Side-chain substitutions in a minibinder against a NUDIX hydrolase

The site on this NUDIX hydrolase from a Chloroflexota bacterium mixes aromatic and aliphatic side chains with charged groups and loop backbone. A binder must cover the nonpolar surface while offering partners to the polar groups it takes out of water. All structures and binding outcomes here are computed predictions, and none comes from an experiment.

Target sequence: MDDGLEKFLSPLTVFEEETQIWPPLGTMRIRCYLTDKMPPVRYVSSARAVVIDGDQVLLVQDRDGVHIIPGGKLEPGESPEEAMRREVIEETGWSLVFCTPIGVLHFTHVRPMSEGQGTQPDFLQVVYAGIPGKYHPELRETDGYEIGAEFVSIDQVRQMTLGTGQETYIETAIKATSLSP

Starting minibinder, 73 residues: MLVFHYVFKGYHFFVADRHVLIISPSGKKFLAELDKYGNVVDLETLLGKLTDEDAEVIREFLEGLRKHWPYFR

Predicted structure:
Amino acid sequence: MDDGLEKFLSPLTVFEEETQIWPPLGTMRIRCYLTDKMPPVRYVSSARAVVIDGDQVLLVQDRDGVHIIPGGKLEPGESPEEAMRREVIEETGWSLVFCTPIGVLHFTHVRPMSEGQGTQPDFLQVVYAGIPGKYHPELRETDGYEIGAEFVSIDQVRQMTLGTGQETYIETAIKATSLSP
Amino acid sequence: MLVFHYVFKGYHFFVADRHVLIISPSGKKFLAELDKYGNVVDLETLLGKLTDEDAEVIREFLEGLRKHWPYFR
């Protein structure tokens, strides 16, 4: 692990860890952290937001029927916040009037699929909490990757199978957005 | 910029942002371009000739990459 990444993560506590097989890429370890501090951008591949409106969470549904919080990969030159805001509006049509970082997911290649693989750097996904602003349906992409975007009650979300760490990030986002003036 | 080096069926894949440099066992070179969703939008031959075998190996790897592209579950 890179020294700058270790320095950022070492004071933090892992609240959830999962190992997944990603053929043909290899076996990935995912560690979830709570933090309001931003990592160095050079380690960040993607950014996502838990967008809260009262007791509802903004979710997108992909073509496989999986519900996920909106977000995606950084484009060259983007900050994580810029990428998150762009992806949220592209996937859902919603702008944000407020956002704050609440955590990071740390991805590590722990087992290669074959011998002879070279460098596989660790990378991060930043998670934000957000409050929706204006709805801009004309800015939502219509290419069909995400088949829907909707606010879903937190009671319904608790009955869903979500990605690694998502339940904790949703609870954290509820607290973070409830205390904002 | 993060660069990831994978080996699959003797092919070397160097993944950086939306580009994948591919080096075959015989030293051929190809460059794949992906859209924001990880779909292949172009495959260019930089050195050598693309055979059906090369194309199948490349397709298998890139489909696996696409499956995990935007959401890293």
């Amino acid at each position: 692990m890179d020294d700058g990444l270790e320095k950022f993560l070492s004071p933090l506590t892992v609240f959830e860890e999962e190992t997944q097989i990603w053929p043909p890429l290899g076996t990935m370890r995912i560690r979830c952290y709570l933090t309001d501090k931003m990592p160095p951008v050079r380690y960040v591949s993607s950014a996502r937001a838990v967008v809260i409106d009262g007791d509802q969470v903004l979710l997108v549904q992909d073509r496989d029927g999986v519900h996920i919080i909106p977000g995606g990969k950084l484009e060259p030159g983007e900050s994580p916040e810029e990428a998150m805001r762009r992806e949220v509006i592209e996937e859902t049509g919603w702008s944000l009037v407020f956002c704050t970082p609440i955590g990071v997911l740390h991805f590590t290649h722990v087992r290669p699929m074959s011998e002879g693989q070279g460098t596989q750097p660790d990378f991060l996904q930043v998670v934000y909490a957000g409050i929706p602003g204006k709805y801009h349906p004309e800015l939502r992409e219509t290419d069909g990757y995400e088949i829907g975007a909707e606010f879903v009650s937190i009671d319904q979300v608790r009955q869903m199978t979500l990605g690694t760490g998502q339940e904790t990030y949703i609870e954290t986002a509820i607290k973070a957005t409830s205390l904002s003036p | 910029m993060l660069v990831f080096h994978y080996v699959f069926k003797g092919y070397h894949f160097f993944v950086a942002d939306r580009h994948v440099l591919i080096i075959s066992p015989s030293g051929k070179k190809f460059l794949a371009e992906l859209d924001k969703y990880g779909n292949v939008v172009d495959l260019e031959t930089l050195l050598g000739k693309l055979t059906d075998e090369d194309a199948e190996v490349i397709r298998e790897f890139l489909e696996g990459l696409r499956k995990h592209w935007p959401y890293f579950r």

Every substitution is made in the binder, and each candidate is built from and compared with the best design so far.

1. Leucine 2 to isoleucine is paired with tyrosine 37 to arginine, both in loops. Leu2 rests on target Pro121, while Tyr37 hydrogen-bonds to target Glu141 and lies against Tyr145. Predicted affinity is essentially unchanged, so the starting design stays. Ile2 adds target Ser45, and Arg37 forms salt bridges with target Glu141 and Glu146, which may only repay the cost of desolvating the charges.

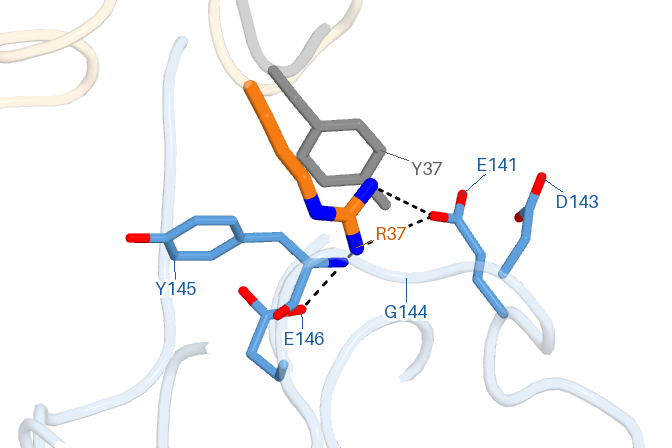
Tyrosine 37 to arginine, with the old side chain gray, the new one orange, and target residues including Glu141, Tyr145 and Glu146 blue. Throughout, dashed lines are the polar contacts of just the one model drawn; the text follows the consensus of the predictions, so the two can differ.

2. Tyrosine 37 to histidine comes with phenylalanine 72 to alanine, in the C-terminal loop. The old rings touch target Glu141 and Tyr145, and target Phe107, respectively. Predicted affinity is higher, and both substitutions are kept. His37 retains target Tyr145 and hydrogen-bonds to Asp143, while Ala72 still reaches target Phe107. Smaller side chains may fit more easily, but neither can be credited alone.

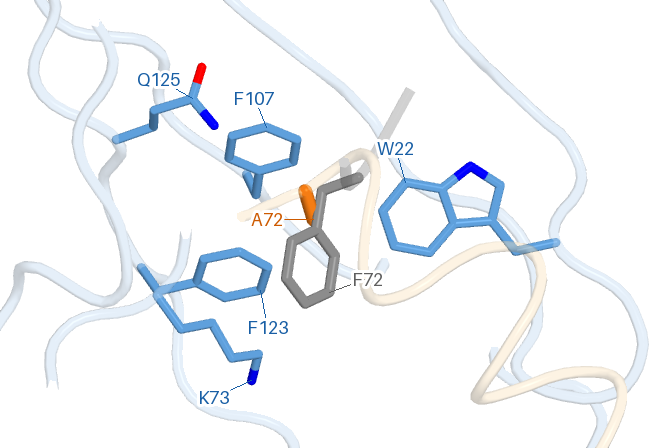
Phenylalanine 72 to alanine, with target Trp22, Phe107 and Phe123.

3. This candidate changes phenylalanine 8 to tryptophan in the first strand and glycine 64 to isoleucine in the helix. Phe8 contacts target Pro24, and Gly64 grazes target Pro23 through Leu25. The pair is predicted to destabilize the complex strongly and is dropped. Both new residues meet target Pro24, but binder Phe4 and Tyr6 lose some packing, suggesting that the added bulk displaces the strand.

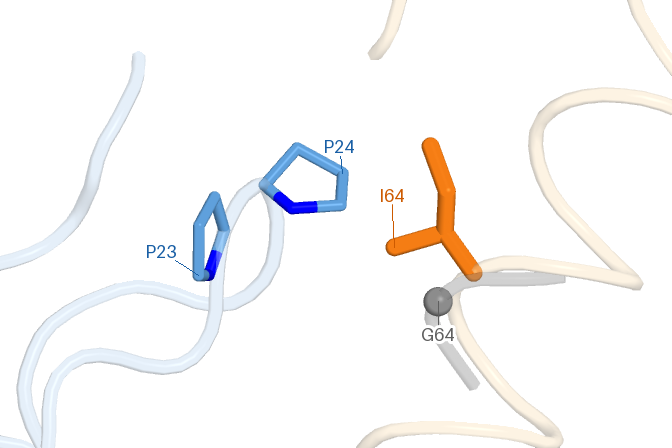
Glycine 64 to isoleucine, with target Pro23 and Pro24.

4. Aspartate 17 to glutamate accompanies glycine 64 to alanine. Loop residue Asp17 lies at the fringe of target Pro76, and Gly64 skims the target's Pro24 loop. The result is computed to be unfavorable, and neither is kept. Glu17 stays peripheral, Ala64 meets target Pro24, and binder His5 loses its backbone pairing with target Thr119. Both replacements of Gly64 are consistent with limited room there, though neither is tested alone.

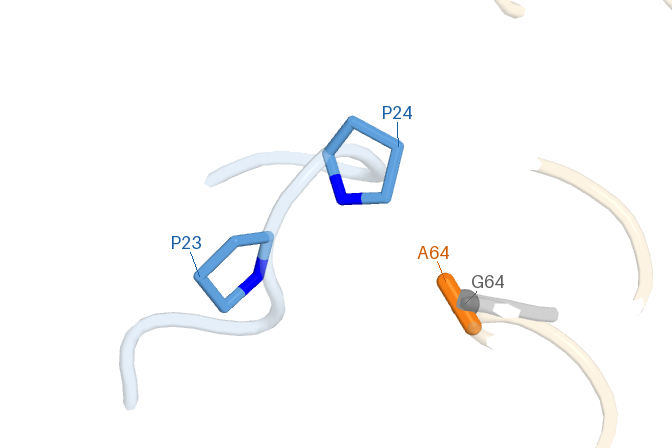
Glycine 64 to alanine, beside target Pro23 and Pro24.

5. Isoleucine 58 to valine is combined with arginine 73 to phenylalanine. Helical Ile58 has no lasting target contact, and terminal Arg73 only brushes target Arg48, Lys73 and Tyr145. The pair is predicted to stabilize the complex and is carried forward. Val58 remains off the interface, whereas Phe73 settles against target Trp22 and Phe123, and binder Tyr71 gains contacts. Exchanging a cation near other cations for aromatic packing is the likely benefit, although Val58 may contribute.

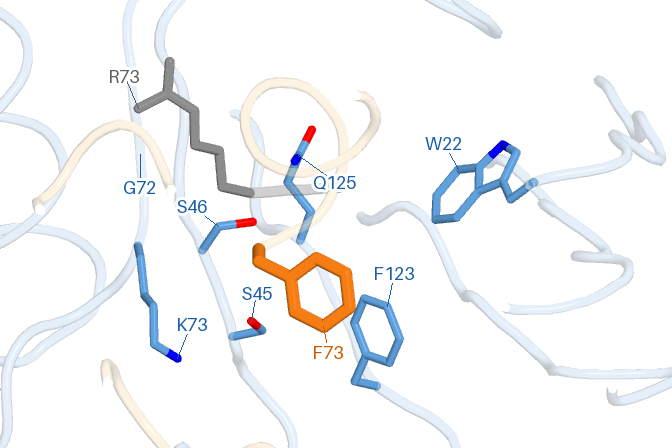
Arginine 73 to phenylalanine, with target Trp22, Ser45, Ser46 and Phe123.

6. The substitutions are leucine 2 to arginine and asparagine 39 to aspartate. Leu2 contacts target Ser45, Pro121 and Phe123, and loop residue Asn39 scarcely reaches target Tyr145. Predicted affinity is lower, and both are discarded. Arg2 adds a hydrogen bond to the backbone of target Arg42, and Asp39 pairs with target Arg63. These polar gains may not offset packing lost by binder His5, Lys36 and Tyr71.

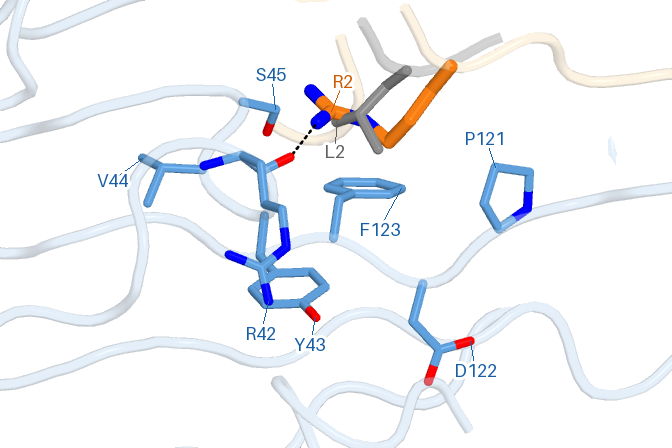
Leucine 2 to arginine, with target Arg42, Ser45, Pro121 and Phe123.

7. Valine 7 to aspartate joins alanine 72 to aspartate. Strand residue Val7 touches target Ser114 and Gln117; Ala72 contacts target Trp22, Phe107 and Phe123, with a backbone hydrogen bond to Ser46. This combination is computed to be highly unfavorable and is not adopted. Asp7 keeps only target Ser114, Asp72 makes glancing contacts, and binder Tyr71 loses target Val66 and Ile68. The C-terminal loop appears to loosen in this combination.

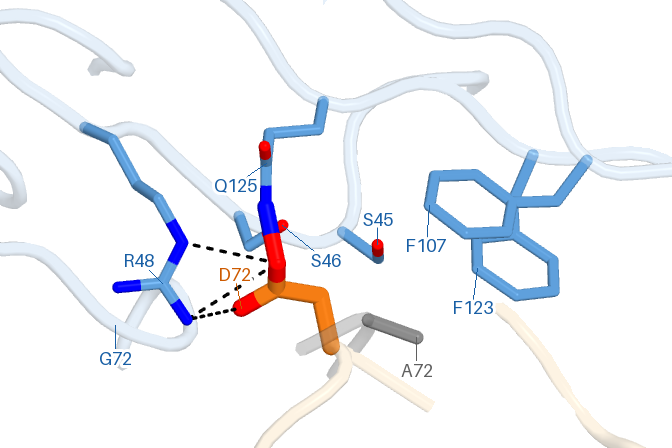
Alanine 72 to aspartate, with target Ser46, Arg48, Phe107 and Phe123.

8. Tyrosine 6 to phenylalanine is tested with arginine 66 to valine. Strand residue Tyr6 lies against target Leu25, His109 and Gln120 and hydrogen-bonds to that histidine; helical Arg66 hydrogen-bonds to target Tyr145. Predicted affinity is much lower, so neither is retained. Phe6 keeps target Leu25 and Gln120 but loses His109, and Val66 leaves the interface. Either missing hydrogen bond could matter, as could the lost backbone pairing with target Thr119.

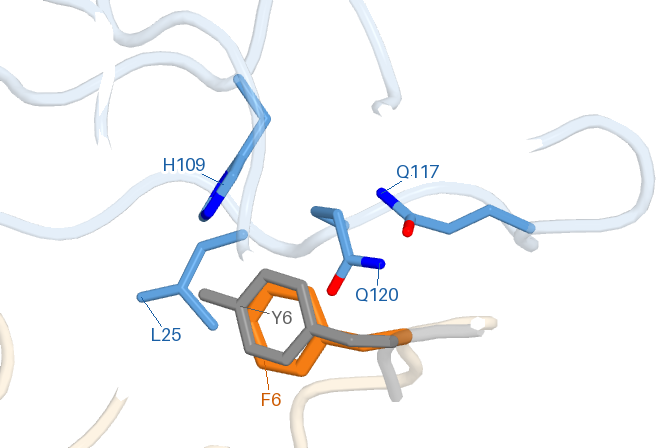
Tyrosine 6 to phenylalanine, with target Leu25, His109, Gln117 and Gln120.

9. Proline 70 to tyrosine is paired with alanine 72 to aspartate in the C-terminal loop. Pro70 makes a backbone hydrogen bond to target Arg48, and Ala72 sits among target Trp22, Phe107 and Phe123. The change is computed to be favorable and gives the new best design so far. Tyr70 preserves the backbone bond and adds packing and a hydrogen bond with target Glu91. Asp72 contacts target Trp22 and Phe107, while the Phe73 backbone bonds to target Ser45 and Ser46. The extra anchoring may let the loop accommodate aspartate here, unlike in candidate 7.

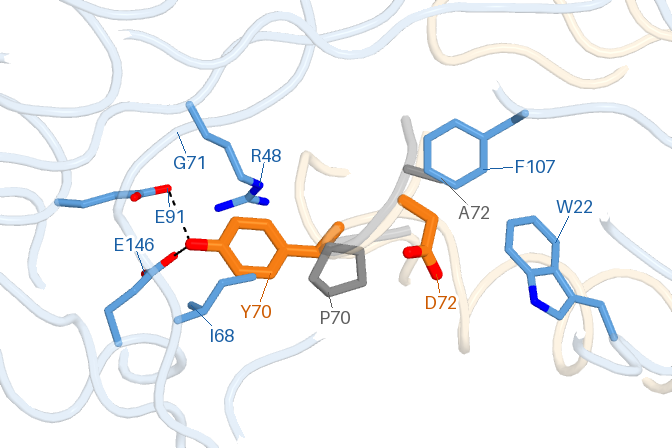
Alanine 72 to aspartate and proline 70 to tyrosine, with target Trp22, Arg48, Glu91 and Phe107.

10. Valine 7 to aspartate now comes with histidine 37 to methionine. Val7 touches target Gln117, and His37 contacts target Tyr145 and hydrogen-bonds to Glu146. The pair is computed to be roughly neutral and is not kept. Asp7 hardly engages the target, while Met37 lies along target Tyr145 and Ile147. Both positions seem tolerant, unless opposing effects cancel.

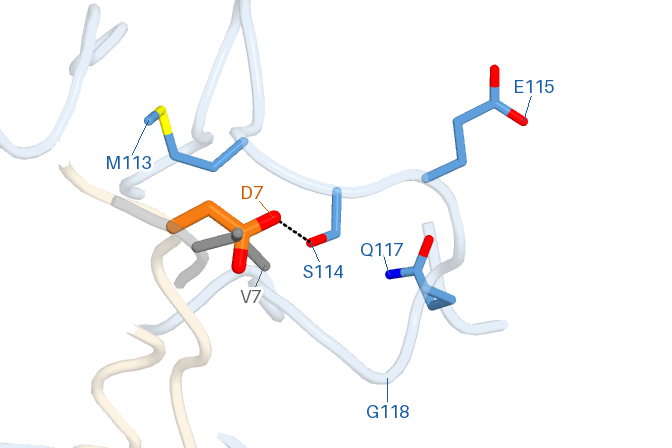
Valine 7 to aspartate, with target Ser114, Glu115 and Gln117.

11. This candidate changes asparagine 39 to leucine and phenylalanine 73 to aspartate. Asn39 grazes target Tyr145, whereas Phe73 nestles against target Trp22, Leu25 and Phe123. The substitutions are predicted to destabilize the complex greatly and are rejected. Leu39 finds no stable partner, and Asp73 makes only backbone hydrogen bonds, to target Arg48 and Gln125. Loss of the ring's nonpolar packing is the probable cause.

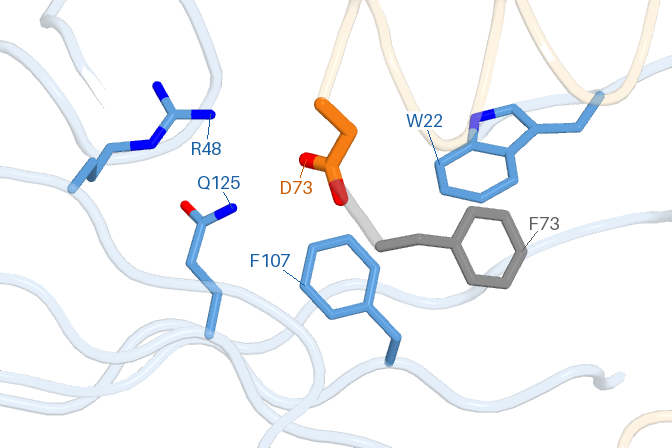
Phenylalanine 73 to aspartate, with the old binder overlaid on the new pose near target Trp22, Arg48 and Gln125.

12. Lysine 36 to arginine accompanies histidine 37 to tryptophan. Loop residue Lys36 forms salt bridges with target Glu87, Glu90, Glu91, Glu141 and Glu146, and His37 contacts target Tyr145 and Glu146. Predicted affinity stays about level, and the best design so far stands. Arg36 keeps most of the bridges but lies near target Arg86; Trp37 contacts target Asp143, Tyr145 and Ile147. Conserving the positive charge plausibly preserves the interaction.

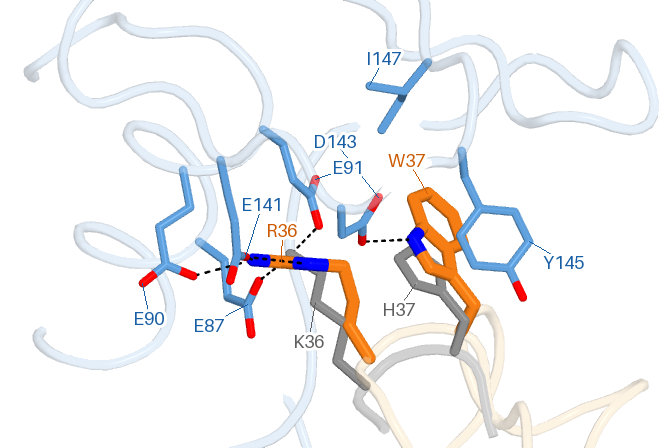
Lysine 36 to arginine and histidine 37 to tryptophan, with target Glu87, Glu90, Glu91, Glu141 and Tyr145.

13. Tyrosine 6 to serine is combined with leucine 65 to phenylalanine. Tyr6 engages target Leu25, His109 and Gln120, and helical Leu65 also leans on target Leu25. Predicted affinity is far lower, and the candidate is set aside. No reliable pose emerges, so contacts cannot explain the result. A cavity at position 6 or crowding at 65 is possible.

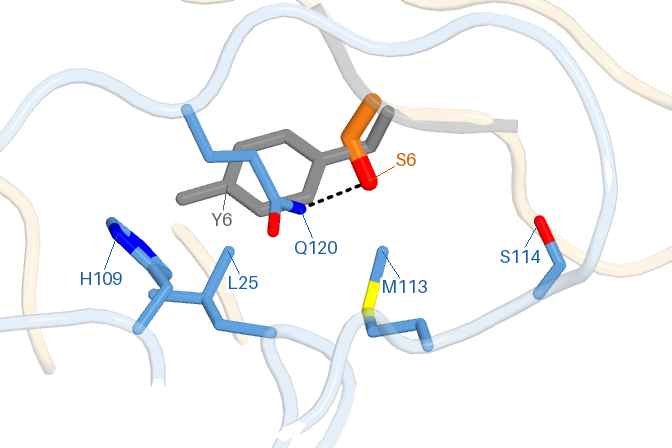
Tyrosine 6 to serine, with target Leu25, His109 and Gln120.

14. The substitutions are aspartate 17 to proline and lysine 36 to alanine. Asp17 skims target Lys73 and Pro76, while Lys36 sits in the target's glutamate cluster. The pair is computed to be strongly unfavorable and is dropped. Pro17 makes no persistent contact, Ala36 merely brushes target Glu75, and the binder shifts position. The lost salt bridges are the likely reason, though proline may also distort its loop.

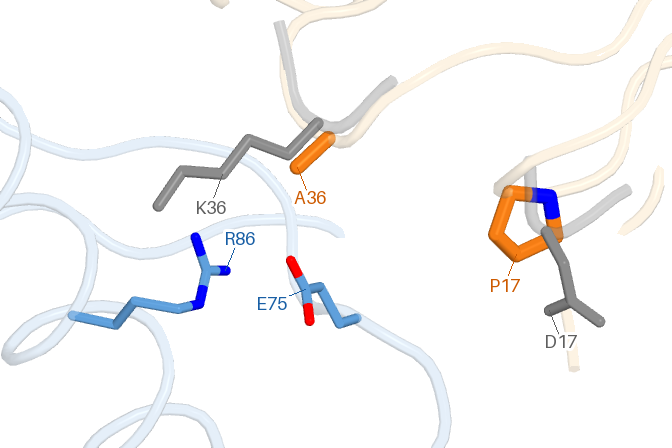
Lysine 36 to alanine and aspartate 17 to proline, with the old binder overlaid on the new pose near target Glu75 and Arg86.

15. Aspartate 72 to histidine joins phenylalanine 73 to histidine. Together, the old residues cover target Trp22, Leu25, Phe107 and Phe123. The change is predicted to destabilize the complex severely and is not adopted. His72 makes only marginal contacts and His73 none that last. Imidazole may be too small and polar to replace the phenyl ring, although the two effects are not separated.

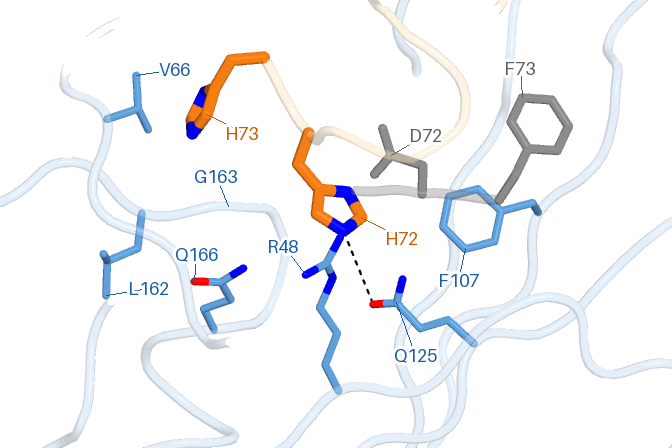
Phenylalanine 73 to histidine and aspartate 72 to histidine, with the old binder overlaid on the new pose near target Arg48, Phe107 and Gln125.

16. Phenylalanine 61 to glutamine is tested with leucine 65 to methionine, both in the helix. Phe61 covers target Pro24 and Leu25, and Leu65 shares the latter. Predicted affinity is much lower, and neither is kept. Gln61 reaches only target Pro24, while Met65 retains target Leu25. A polar amide probably suits this nonpolar patch poorly, though methionine may add to the cost.

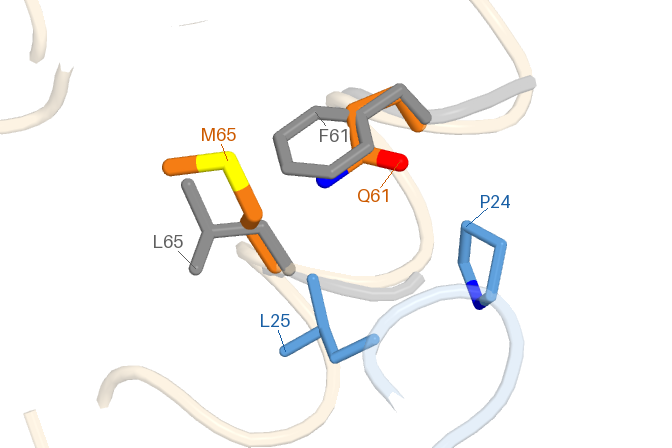
Phenylalanine 61 to glutamine and leucine 65 to methionine, with target Pro24 and Leu25.

The best design overall is candidate 9, whose predicted affinity is much higher than that of the start and whose interface is confidently modelled. Its new residues are His37, Val58, Tyr70, Asp72 and Phe73.

Final sequence: MLVFHYVFKGYHFFVADRHVLIISPSGKKFLAELDKHGNVVDLETLLGKLTDEDAEVVREFLEGLRKHWYYDF

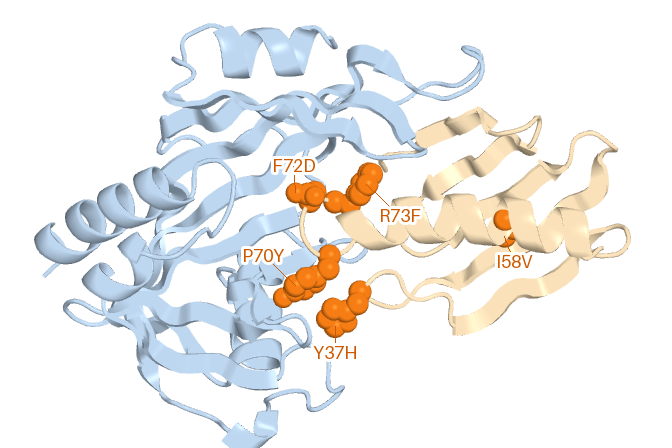
The whole final complex, with the target pale blue, the binder pale orange, and side chains that differ from the start as orange spheres.

The predictions favor a binder that combines nonpolar anchors with a well-placed positive charge, although paired substitutions make each assignment an inference. Binder Phe73 covers target Trp22, Leu25 and Phe123, while Phe8, Phe61 and Leu65 enclose target Pro24 and Leu25. In the strand, Phe4 and a hydrogen-bonding Tyr6 engage target His109, and the His5 backbone pairs with target Thr119. Tyr70 and Tyr71 supply hydrogen bonds to target Glu91 and Asp62, respectively, and lysine or arginine at position 36 suits the target's glutamate cluster.

Binder position 37 accepts varied side chains, and tolerance of aspartate at 7 and 72 seems to depend on context. The predictions disfavor polar replacements at 61 and 73, added bulk at 64, loss of Tyr6 and removal of the charge at 36. They also give little support for adding peripheral salt bridges at the expense of existing packing.